# Nanobody mutants against CowN

The target is the N(2)-fixation sustaining protein CowN from Rhodobium.

Target sequence: MDRYVTFKGLDCDGDADRLIARLKELSGRGTGSRWEAYFTDKLAQNARMGQDHLFFVGAHVNTLRSFFEECDDADALELLDHLELNCC

Starting nanobody, numbered sequentially along the chain: QVQLQESGGGLVQAGGSLRLSCAASGSKFRISAMGWYRQAPGKQRELVAAILSSGYTSYANSVKGRFTISRDNAANTVYLQMNSLKPEDTAVYYCNVDEGYSPDIEYDYWGQGTQVTVSS

The predicted pose of the binder on its target:
Amino acid sequence: MDRYVTFKGLDCDGDADRLIARLKELSGRGTGSRWEAYFTDKLAQNARMGQDHLFFVGAHVNTLRSFFEECDDADALELLDHLELNCC
Amino acid sequence: QVQLQESGGGLVQAGGSLRLSCAASGSKFRISAMGWYRQAPGKQRELVAAILSSGYTSYANSVKGRFTISRDNAANTVYLQMNSLKPEDTAVYYCNVDEGYSPDIEYDYWGQGTQVTVSS
Repeated sequence: MDRYVTFKGLDCDGDADRLIARLKELSGRGTGSRWEAYFTDKLAQNARMGQDHLFFVGAHVNTLRSFFEECDDADALELLDHLELNCC
Repeated sequence: QVQLQESGGGLVQAGGSLRLSCAASGSKFRISAMGWYRQAPGKQRELVAAILSSGYTSYANSVKGRFTISRDNAANTVYLQMNSLKPEDTAVYYCNVDEGYSPDIEYDYWGQGTQVTVSS
């Protein structure tokens, strides 16, 4: 499938929302880990500044990748790679 | 580890313009986001503008339409063009880079700050 031909099939905001939902799900299970506190704080900062989820993903690609690698979440890593390549 | 060099501040009359620059060096990794924050006396530091390596930008509502953030990825340098300056823009402006693989504090890198003073 040709990415440019399918612009109306590219949903960067929706994909970012899905990644953040997965982030919250996994970090919420994290039993008080430093990752949970870190992402809770960064998401709150993002919201306070009026920045959307797509901006959040682009600004935190490195820590998001490290977190999802630690969680061994291949689907989240694939979604993150997609966002980095096509949206951010 | 990351070193930030800010420049471009100064004194300007209301309605004037200034351009801030911040060069980042020493990064082991690609810098995803660069930004500008400001702090006026007695106030909390606030985000002014941020820009991703892709060129995607975010602005505080108070500066939209007056300030423009840009970056030169090859030089790891971020710029803030400030037009139509108001006395309320008076603050120390800080360059920021958030780079890390850990939730430790060293992921936040800040410049020394550059004073911007807008006289009425």

All structures and binding changes are computed predictions, not measurements.

## Y56V+T57F+Y101S

In the binder's CDR2, Tyr56 hydrogen-bonds to target Asp52 and packs against Phe55, which neighboring Thr57 only grazes. In CDR3, Tyr101 rests on target Asn62. Together, these changes leave predicted affinity about the same, and the starting design remains the incumbent.

Val56 makes no lasting contact, and Phe57 still only grazes the target. New backbone hydrogen bonds, from binder Ser101 to target Ser66 and binder Arg30 to target Asn62, may offset the losses.

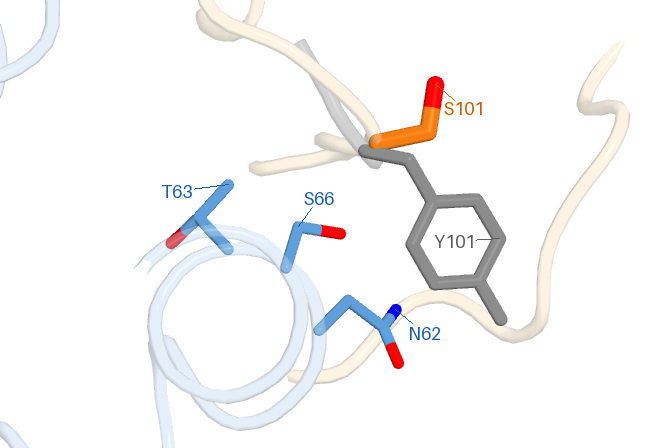
Y101S near target Asn62, Thr63 and Ser66, with the old side chain in gray, the new one in orange and target residues in blue. Throughout, dashed lines are the polar contacts of just the one model drawn; the description keeps to bonds found in a majority of the models.

## I51V

Ile51 in CDR2 lies just within reach of target Phe55. I51V seems to leave predicted affinity intact and is not kept. Valine loses that marginal contact, while binder Tyr56 gains a hydrogen bond to target Arg3. Position 51 probably contributes little directly.

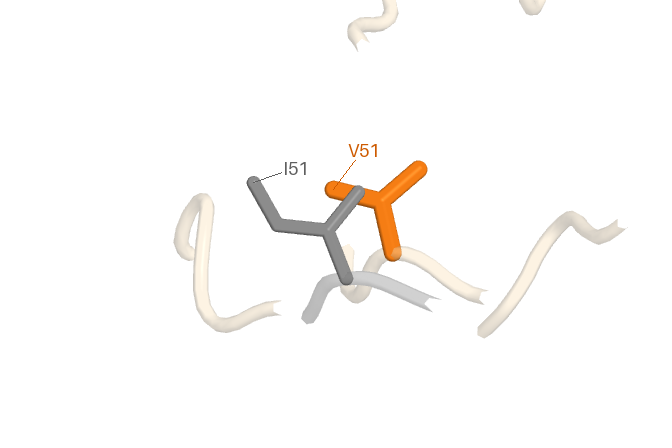
I51V, with no target residue close enough to be drawn.

## L52D+Y56K+Y107R

Leu52 in CDR2 covers target Phe55, Gly58 and Ala59, beside binder Tyr56 on Asp52 and Phe55. Tyr107 in CDR3 packs against target Tyr38 and Lys42. For this mutant, we would expect weaker binding than the incumbent's.

The model cannot place it reliably. Three packing residues become charged, and the cost of shedding their water against largely nonpolar surfaces is a plausible cause.

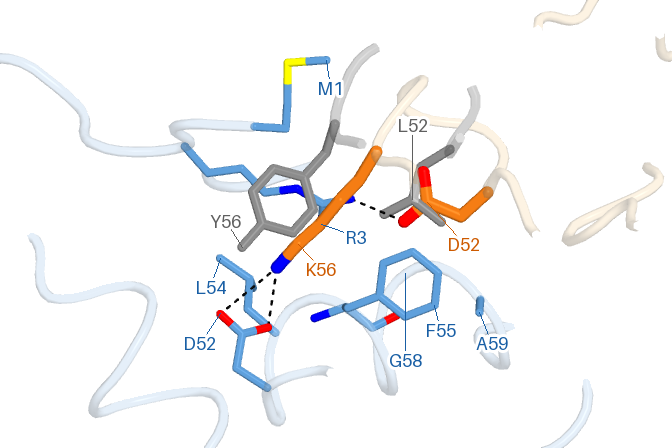
Y56K and L52D with target residues including Asp52, Phe55, Gly58 and Ala59.

## L52W+S54L

Both changes enlarge CDR2 side chains: Leu52, on the target's Phe55–Gly58–Ala59 patch, and Ser54, which brushes target Cys88. With both in place, the complex is predicted to form less readily.

No dependable binding geometry emerges. Tryptophan may be too bulky for the space leucine fills, although S54L could also contribute.

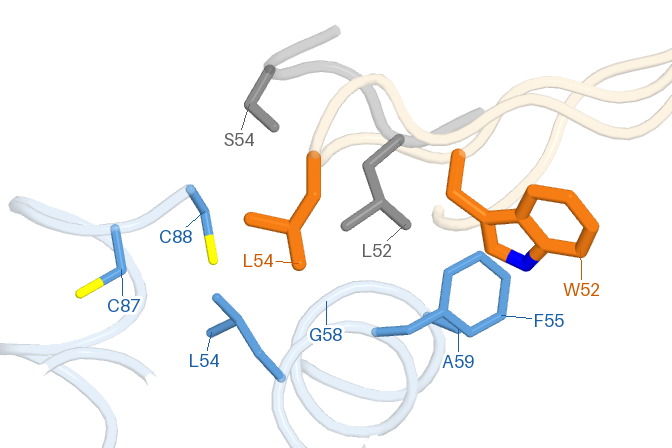
L52W and S54L near target Phe55, Gly58, Ala59 and Cys88.

## S32N+P103D

Ser32 in CDR1 lightly touches target Gly58, Ala59 and Asn62, while Pro103 in CDR3 packs against target Arg34, Trp35 and Tyr38. The mutant's predicted affinity comes out even with the incumbent's, and neither change is kept.

Asn32 remains peripheral, near target Gly58, Val61 and Asn62, and Asp103 only skims Arg34. The proline's packing therefore appears dispensable in this pose.

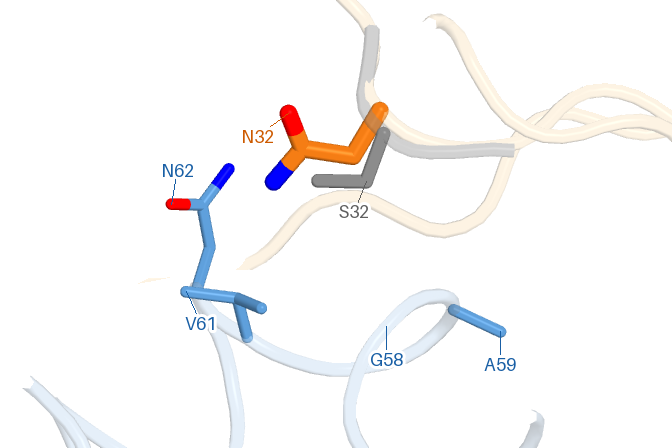
S32N beside target Gly58, Ala59, Val61 and Asn62.

## S32N+L52D+D98N

This mutant alters the binder's lightly engaged Ser32, its Leu52 on the nonpolar patch, and CDR3 Asp98, which forms a salt bridge with target Lys42. The combined effect is to lower predicted affinity.

The pose becomes uncertain. Since S32N was tolerated alongside P103D, the likelier causes are a carboxylate facing nonpolar surface and the loss of the charge pairing with Lys42.

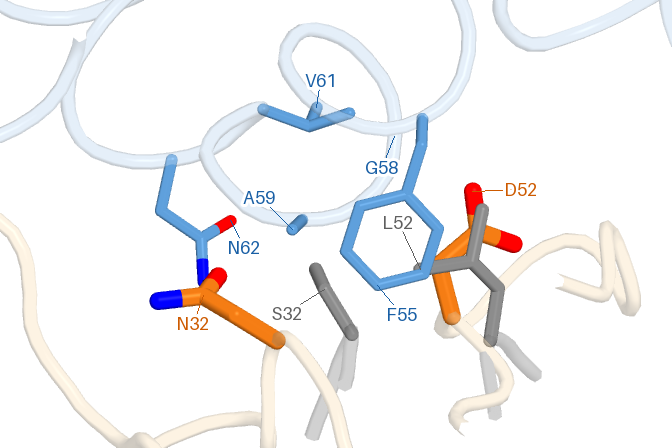
L52D and S32N with target Phe55, Gly58, Ala59, Val61 and Asn62.

## S58N+G100E

Ser58 in CDR2 lies against target Gln51 and Phe55, and Gly100 in CDR3 makes only glancing contact with target Asn62 and Thr63. S58N+G100E seems to enhance predicted affinity, and the mutant becomes the incumbent.

Asn58 hydrogen-bonds to the side chain and backbone of target Asp52 while staying on Phe55. Glu100 packs against target Asn62 and hydrogen-bonds to it. The pose shifts: binder Ser32 bonds to the Ala59 backbone, Ala33 moves from Ala59 to Phe55, Tyr37 replaces Leu47 in packing on Met49, and Tyr101 leaves Asn62. Both longer side chains reach polar partners, so either could account for the gain.

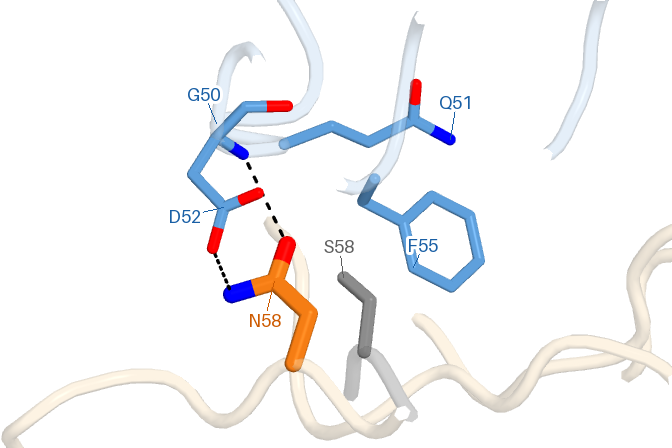
S58N beside target Gly50, Gln51, Asp52 and Phe55.

## E100K

This change reverses the charge of CDR3 Glu100, the new partner of target Asn62. We would expect binding to be far weaker than the incumbent's.

The model finds no convincing pose. Lysine cannot accept hydrogen bonds as a carboxylate does, and nearby target Lys42 may repel it, which suggests that this site prefers an acidic acceptor.

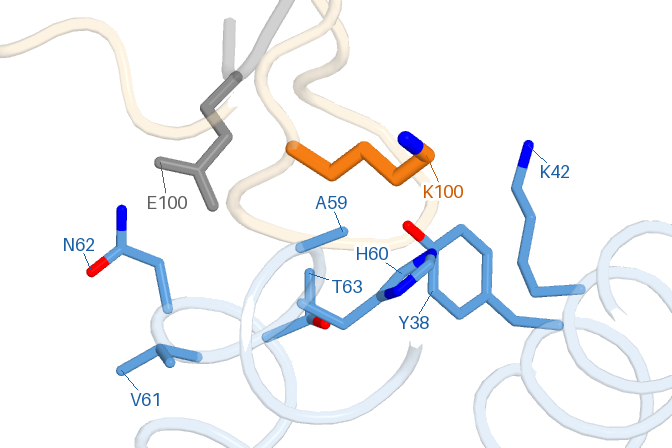
E100K among target residues including Lys42, His60, Asn62 and Thr63.

## L52E+N58Y+D104N

In CDR2, Leu52 covers the nonpolar patch, and Asn58 bonds to target Asp52 and touches Phe55. In CDR3, Asp104 now packs on target Trp35 and hydrogen-bonds to Ser66. If the binder takes all three changes, the complex is predicted to form far less readily.

Its placement is unreliable. Glutamate again puts charge on the patch, and tyrosine is unlikely to reproduce asparagine's short-range bonds, but the individual effects cannot be separated.

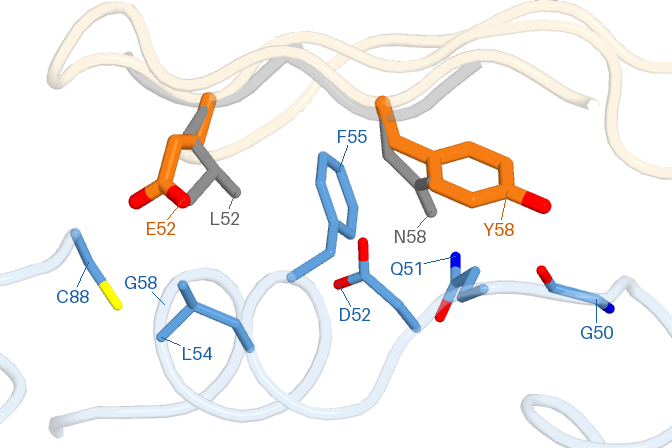
L52E and N58Y, laid onto the earlier design's pose, near target Gln51, Asp52, Phe55 and Gly58.

## A50E+Y56W+D98N

Ala50 in CDR2 sits against target Phe55, and Tyr56 packs on target Leu54 and Phe55 while bonding to Asp52. CDR3 Asp98 now only brushes target Ala59 and His60. Set against the incumbent, this mutant's predicted affinity comes out far behind.

No trustworthy complex is obtained. A long, charged glutamate in alanine's place against the Phe55 ring is a likely problem, though the other changes may add to it.

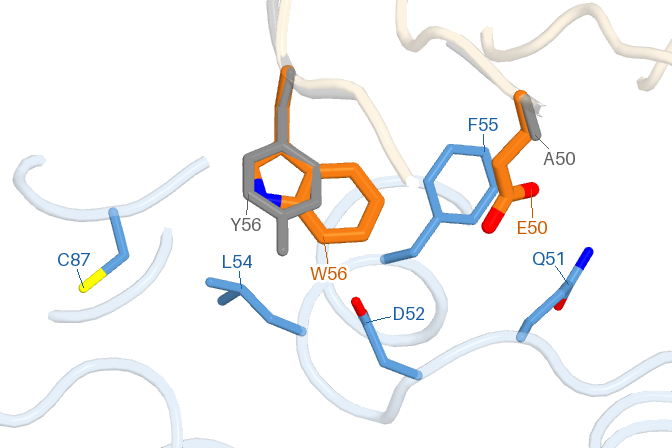
Y56W and A50E, laid onto the earlier design's pose, near target Gln51, Asp52, Leu54 and Phe55.

## I105T

Ile105 in CDR3 has only slight contact with target Thr63. Replacing it with threonine keeps predicted affinity unchanged, and the incumbent stays.

Thr105 has no persistent partner, and binder Asp104 trades its hydrogen bond with target Ser66 for a salt bridge with Arg34. This stretch of the loop seems loosely held.

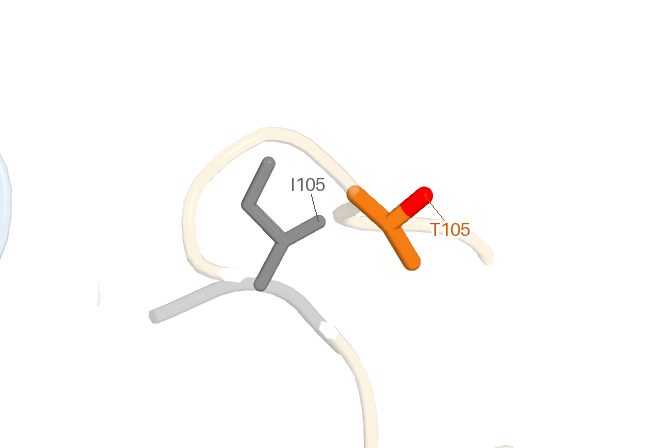
I105T, with the old binder laid onto the new pose and no target residue close enough to be drawn.

## L52G

This change removes the CDR2 side chain that covers target Phe55, Gly58 and Ala59. L52G seems to diminish predicted affinity sharply.

The mutant has no well-defined pose. As a single change, it shows that Leu52 matters in its own right. Glycine presumably leaves the patch uncovered and may also loosen the loop.

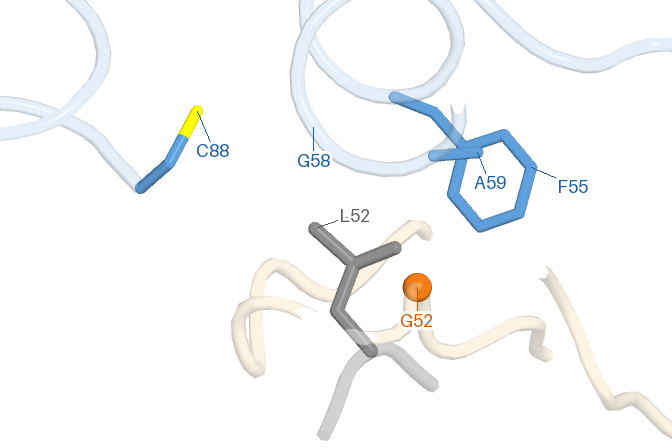
L52G facing target Phe55, Gly58, Ala59 and Cys88.

## L52Y+Y56I

Here CDR2 gains a ring at Leu52, on the nonpolar patch, and loses one at Tyr56, on target Asp52, Leu54 and Phe55. For this mutant, we would expect binding to fall below the incumbent's.

The binder docks differently. Tyr52 moves to target Ala59 and His60, while Ile56 takes over Phe55, Gly58 and Ala59. The patch may suit an aliphatic side chain better than a large ring.

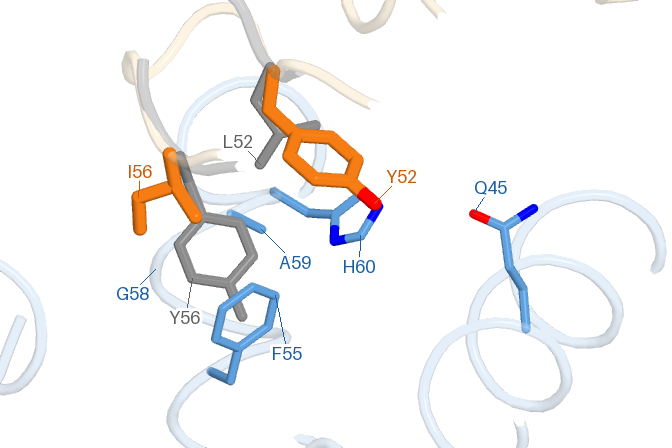
Y56I and L52Y near target Phe55, Gly58, Ala59 and His60, with the old binder laid onto the new pose.

## Y56F+N96D+D104H

Y56F removes the CDR2 hydroxyl from a residue that bonds to target Asp52. In CDR3, Asn96 has no regular contact, and Asp104 engages target Trp35 and Ser66. With these changes, the complex is predicted to form more readily, making this mutant the incumbent.

The pose shifts. Phe56 stays on target Leu54 and Phe55, Asp96 meets Met49, and His104 packs on and bonds to Gln45 while its backbone bonds to Asp41. Binder Asp98 regains its salt bridge with Lys42 and bonds to His60, and the Glu99 backbone also bonds to Lys42. Binder Asn58 loses its bonds to Asp52, and Leu47 loses a backbone bond to Met49. Better anchoring of CDR3 may outweigh these losses, but no single change can be credited.

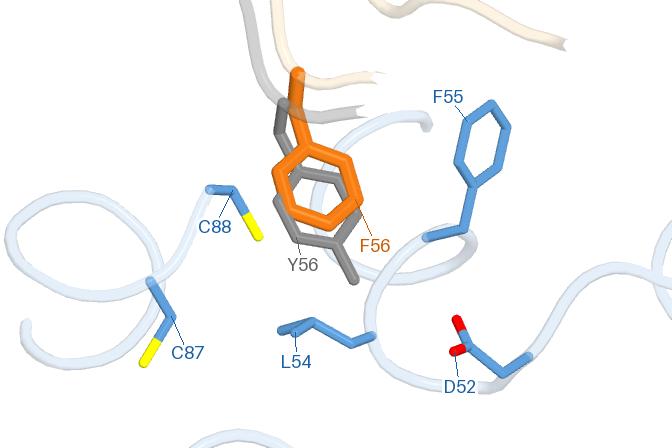
Y56F near target Asp52, Leu54, Phe55, Cys87 and Cys88.

## Y101G

Tyr101 in CDR3 now packs against target Trp35 and Thr63, and its backbone bonds to Tyr38. The predicted affinity of Y101G comes out ahead, and it replaces the incumbent.

Gly101 keeps the backbone bond, while neighboring Glu100 gains packing on target His60 and hydrogen bonds to the backbones of Val61 and Thr63. Glycine's small size and flexibility probably let the glutamate settle deeper. The neutral mutant containing Y101S had no Glu100 to benefit.

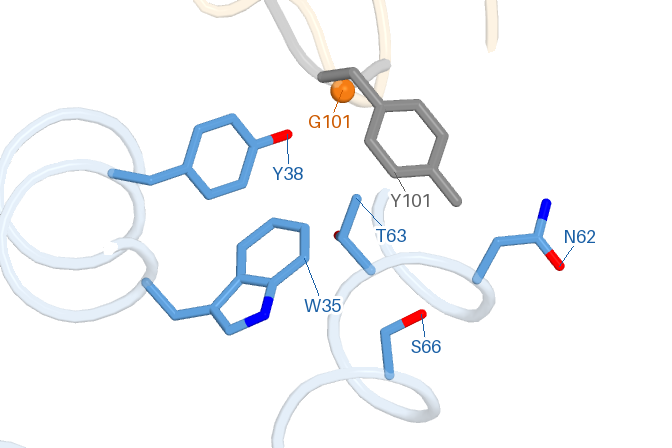
Y101G near target Trp35, Tyr38, Asn62, Thr63 and Ser66.

## S32N+I105L

CDR1 Ser32 now touches target Ala59 and bonds to its backbone, while CDR3 Ile105 packs against target Asp41 and Lys42. The effect of this pair is a drop in predicted affinity.

Asn32 adds a bond to the target's Gly58 backbone, but Leu105 disengages and binder Glu100 loses a hydrogen bond to Thr63. The larger residue at 32, tolerated when that position was peripheral, may now disturb CDR3.

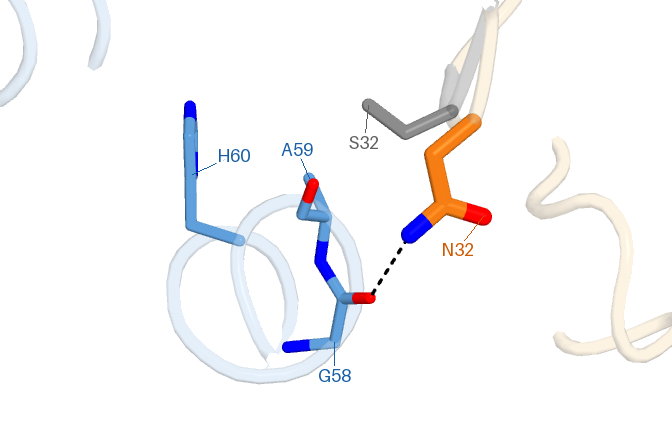
S32N beside target Gly58, Ala59 and His60.

## I105L

This mutant changes only CDR3 Ile105, which lies on target Asp41 and Lys42. I105L seems to leave predicted affinity intact and is not adopted.

Leucine retains the contact with Asp41 alone. Its neutrality points to S32N, alone or in combination, as the source of the previous loss.

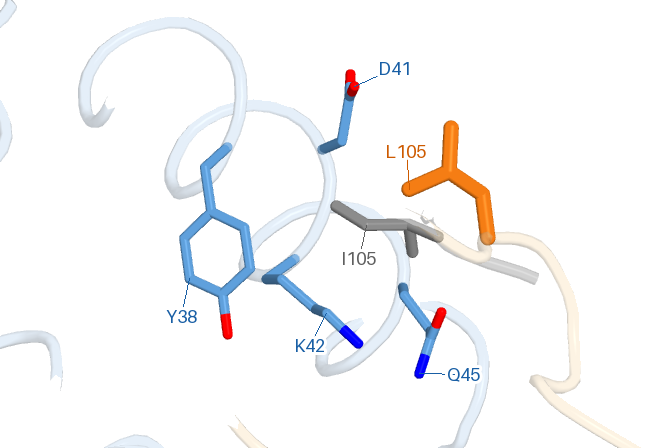
I105L near target Tyr38, Asp41, Lys42 and Gln45.

## A33V

Ala33 in CDR1 rests its methyl group on target Phe55. For A33V, we would expect weaker binding than the incumbent's.

Valine still touches Phe55, but binder Asp98 loses its hydrogen bond to target His60. The branched side chain may crowd a close fit and displace CDR3.

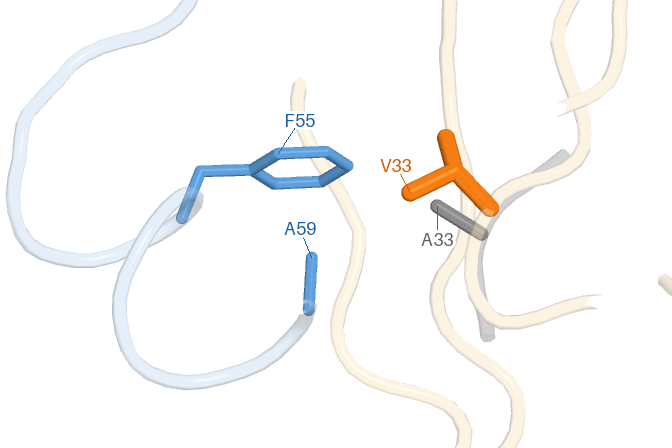
A33V beside target Phe55 and Ala59.

## S32N+D98E

Both changes lengthen a side chain: CDR1 Ser32, bonded to the target's Ala59 backbone, and CDR3 Asp98, which links target Lys42 and His60. If the binder takes both, the complex is predicted to form far less readily.

Glu98 keeps both partners and Asn32 again adds a bond to target Gly58, while binder Glu100 again loses one to Thr63. Crowding is possible, but the contacts do not explain so large a drop.

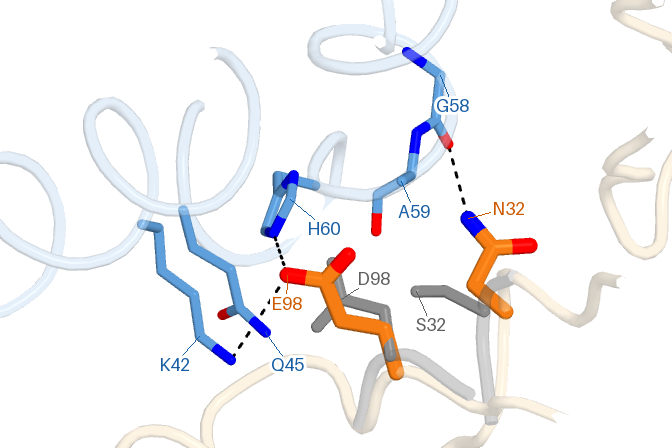
D98E and S32N near target Lys42, Gln45, Gly58, Ala59 and His60.

## The final design

The best design is the Y101G mutant, which carries Y56F+S58N+N96D+G100E+Y101G+D104H relative to the start. It is predicted to bind far better than the starting nanobody, with moderate confidence in the modelled interface.

Final sequence: QVQLQESGGGLVQAGGSLRLSCAASGSKFRISAMGWYRQAPGKQRELVAAILSSGFTNYANSVKGRFTISRDNAANTVYLQMNSLKPEDTAVYYCDVDEEGSPHIEYDYWGQGTQVTVSS

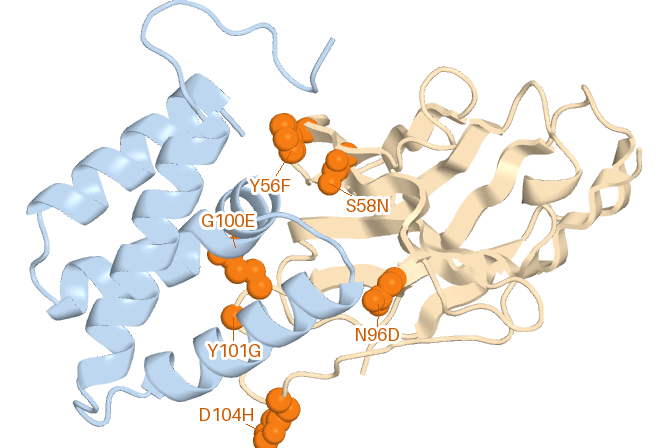
The final complex, with the target in pale blue, the binder in pale orange and side chains that differ from the start as orange spheres.

## What the predictions favor

The predictions favor close, nonpolar coverage of the target's helical patch at Leu54, Phe55, Gly58 and Ala59. Binder Leu52 is central, since every mutant replacing it fares worse. It is flanked by small Ala33 and Ala50, aromatic Phe56, and Asn58, which touches Phe55 and bonds to target Gln51. Nearby, binder Tyr37, Asp96 and Trp110 surround target Met49.

In CDR3, they favor acidic side chains. Glu100 hydrogen-bonds along target Val61 to Thr63, apparently helped by glycine at 101. Asp98 pairs with target Lys42 and His60, and Asp108 with target Arg48. Binder positions 51 and 105 tolerate the modest changes tried.

The changes to avoid are a positive charge at binder position 100, removal of the Leu52 side chain and extra bulk at 33. Mutants with several changes also argue against charge at 50 or 52, large rings at 52, and longer side chains at 32 or 98 in the final pose.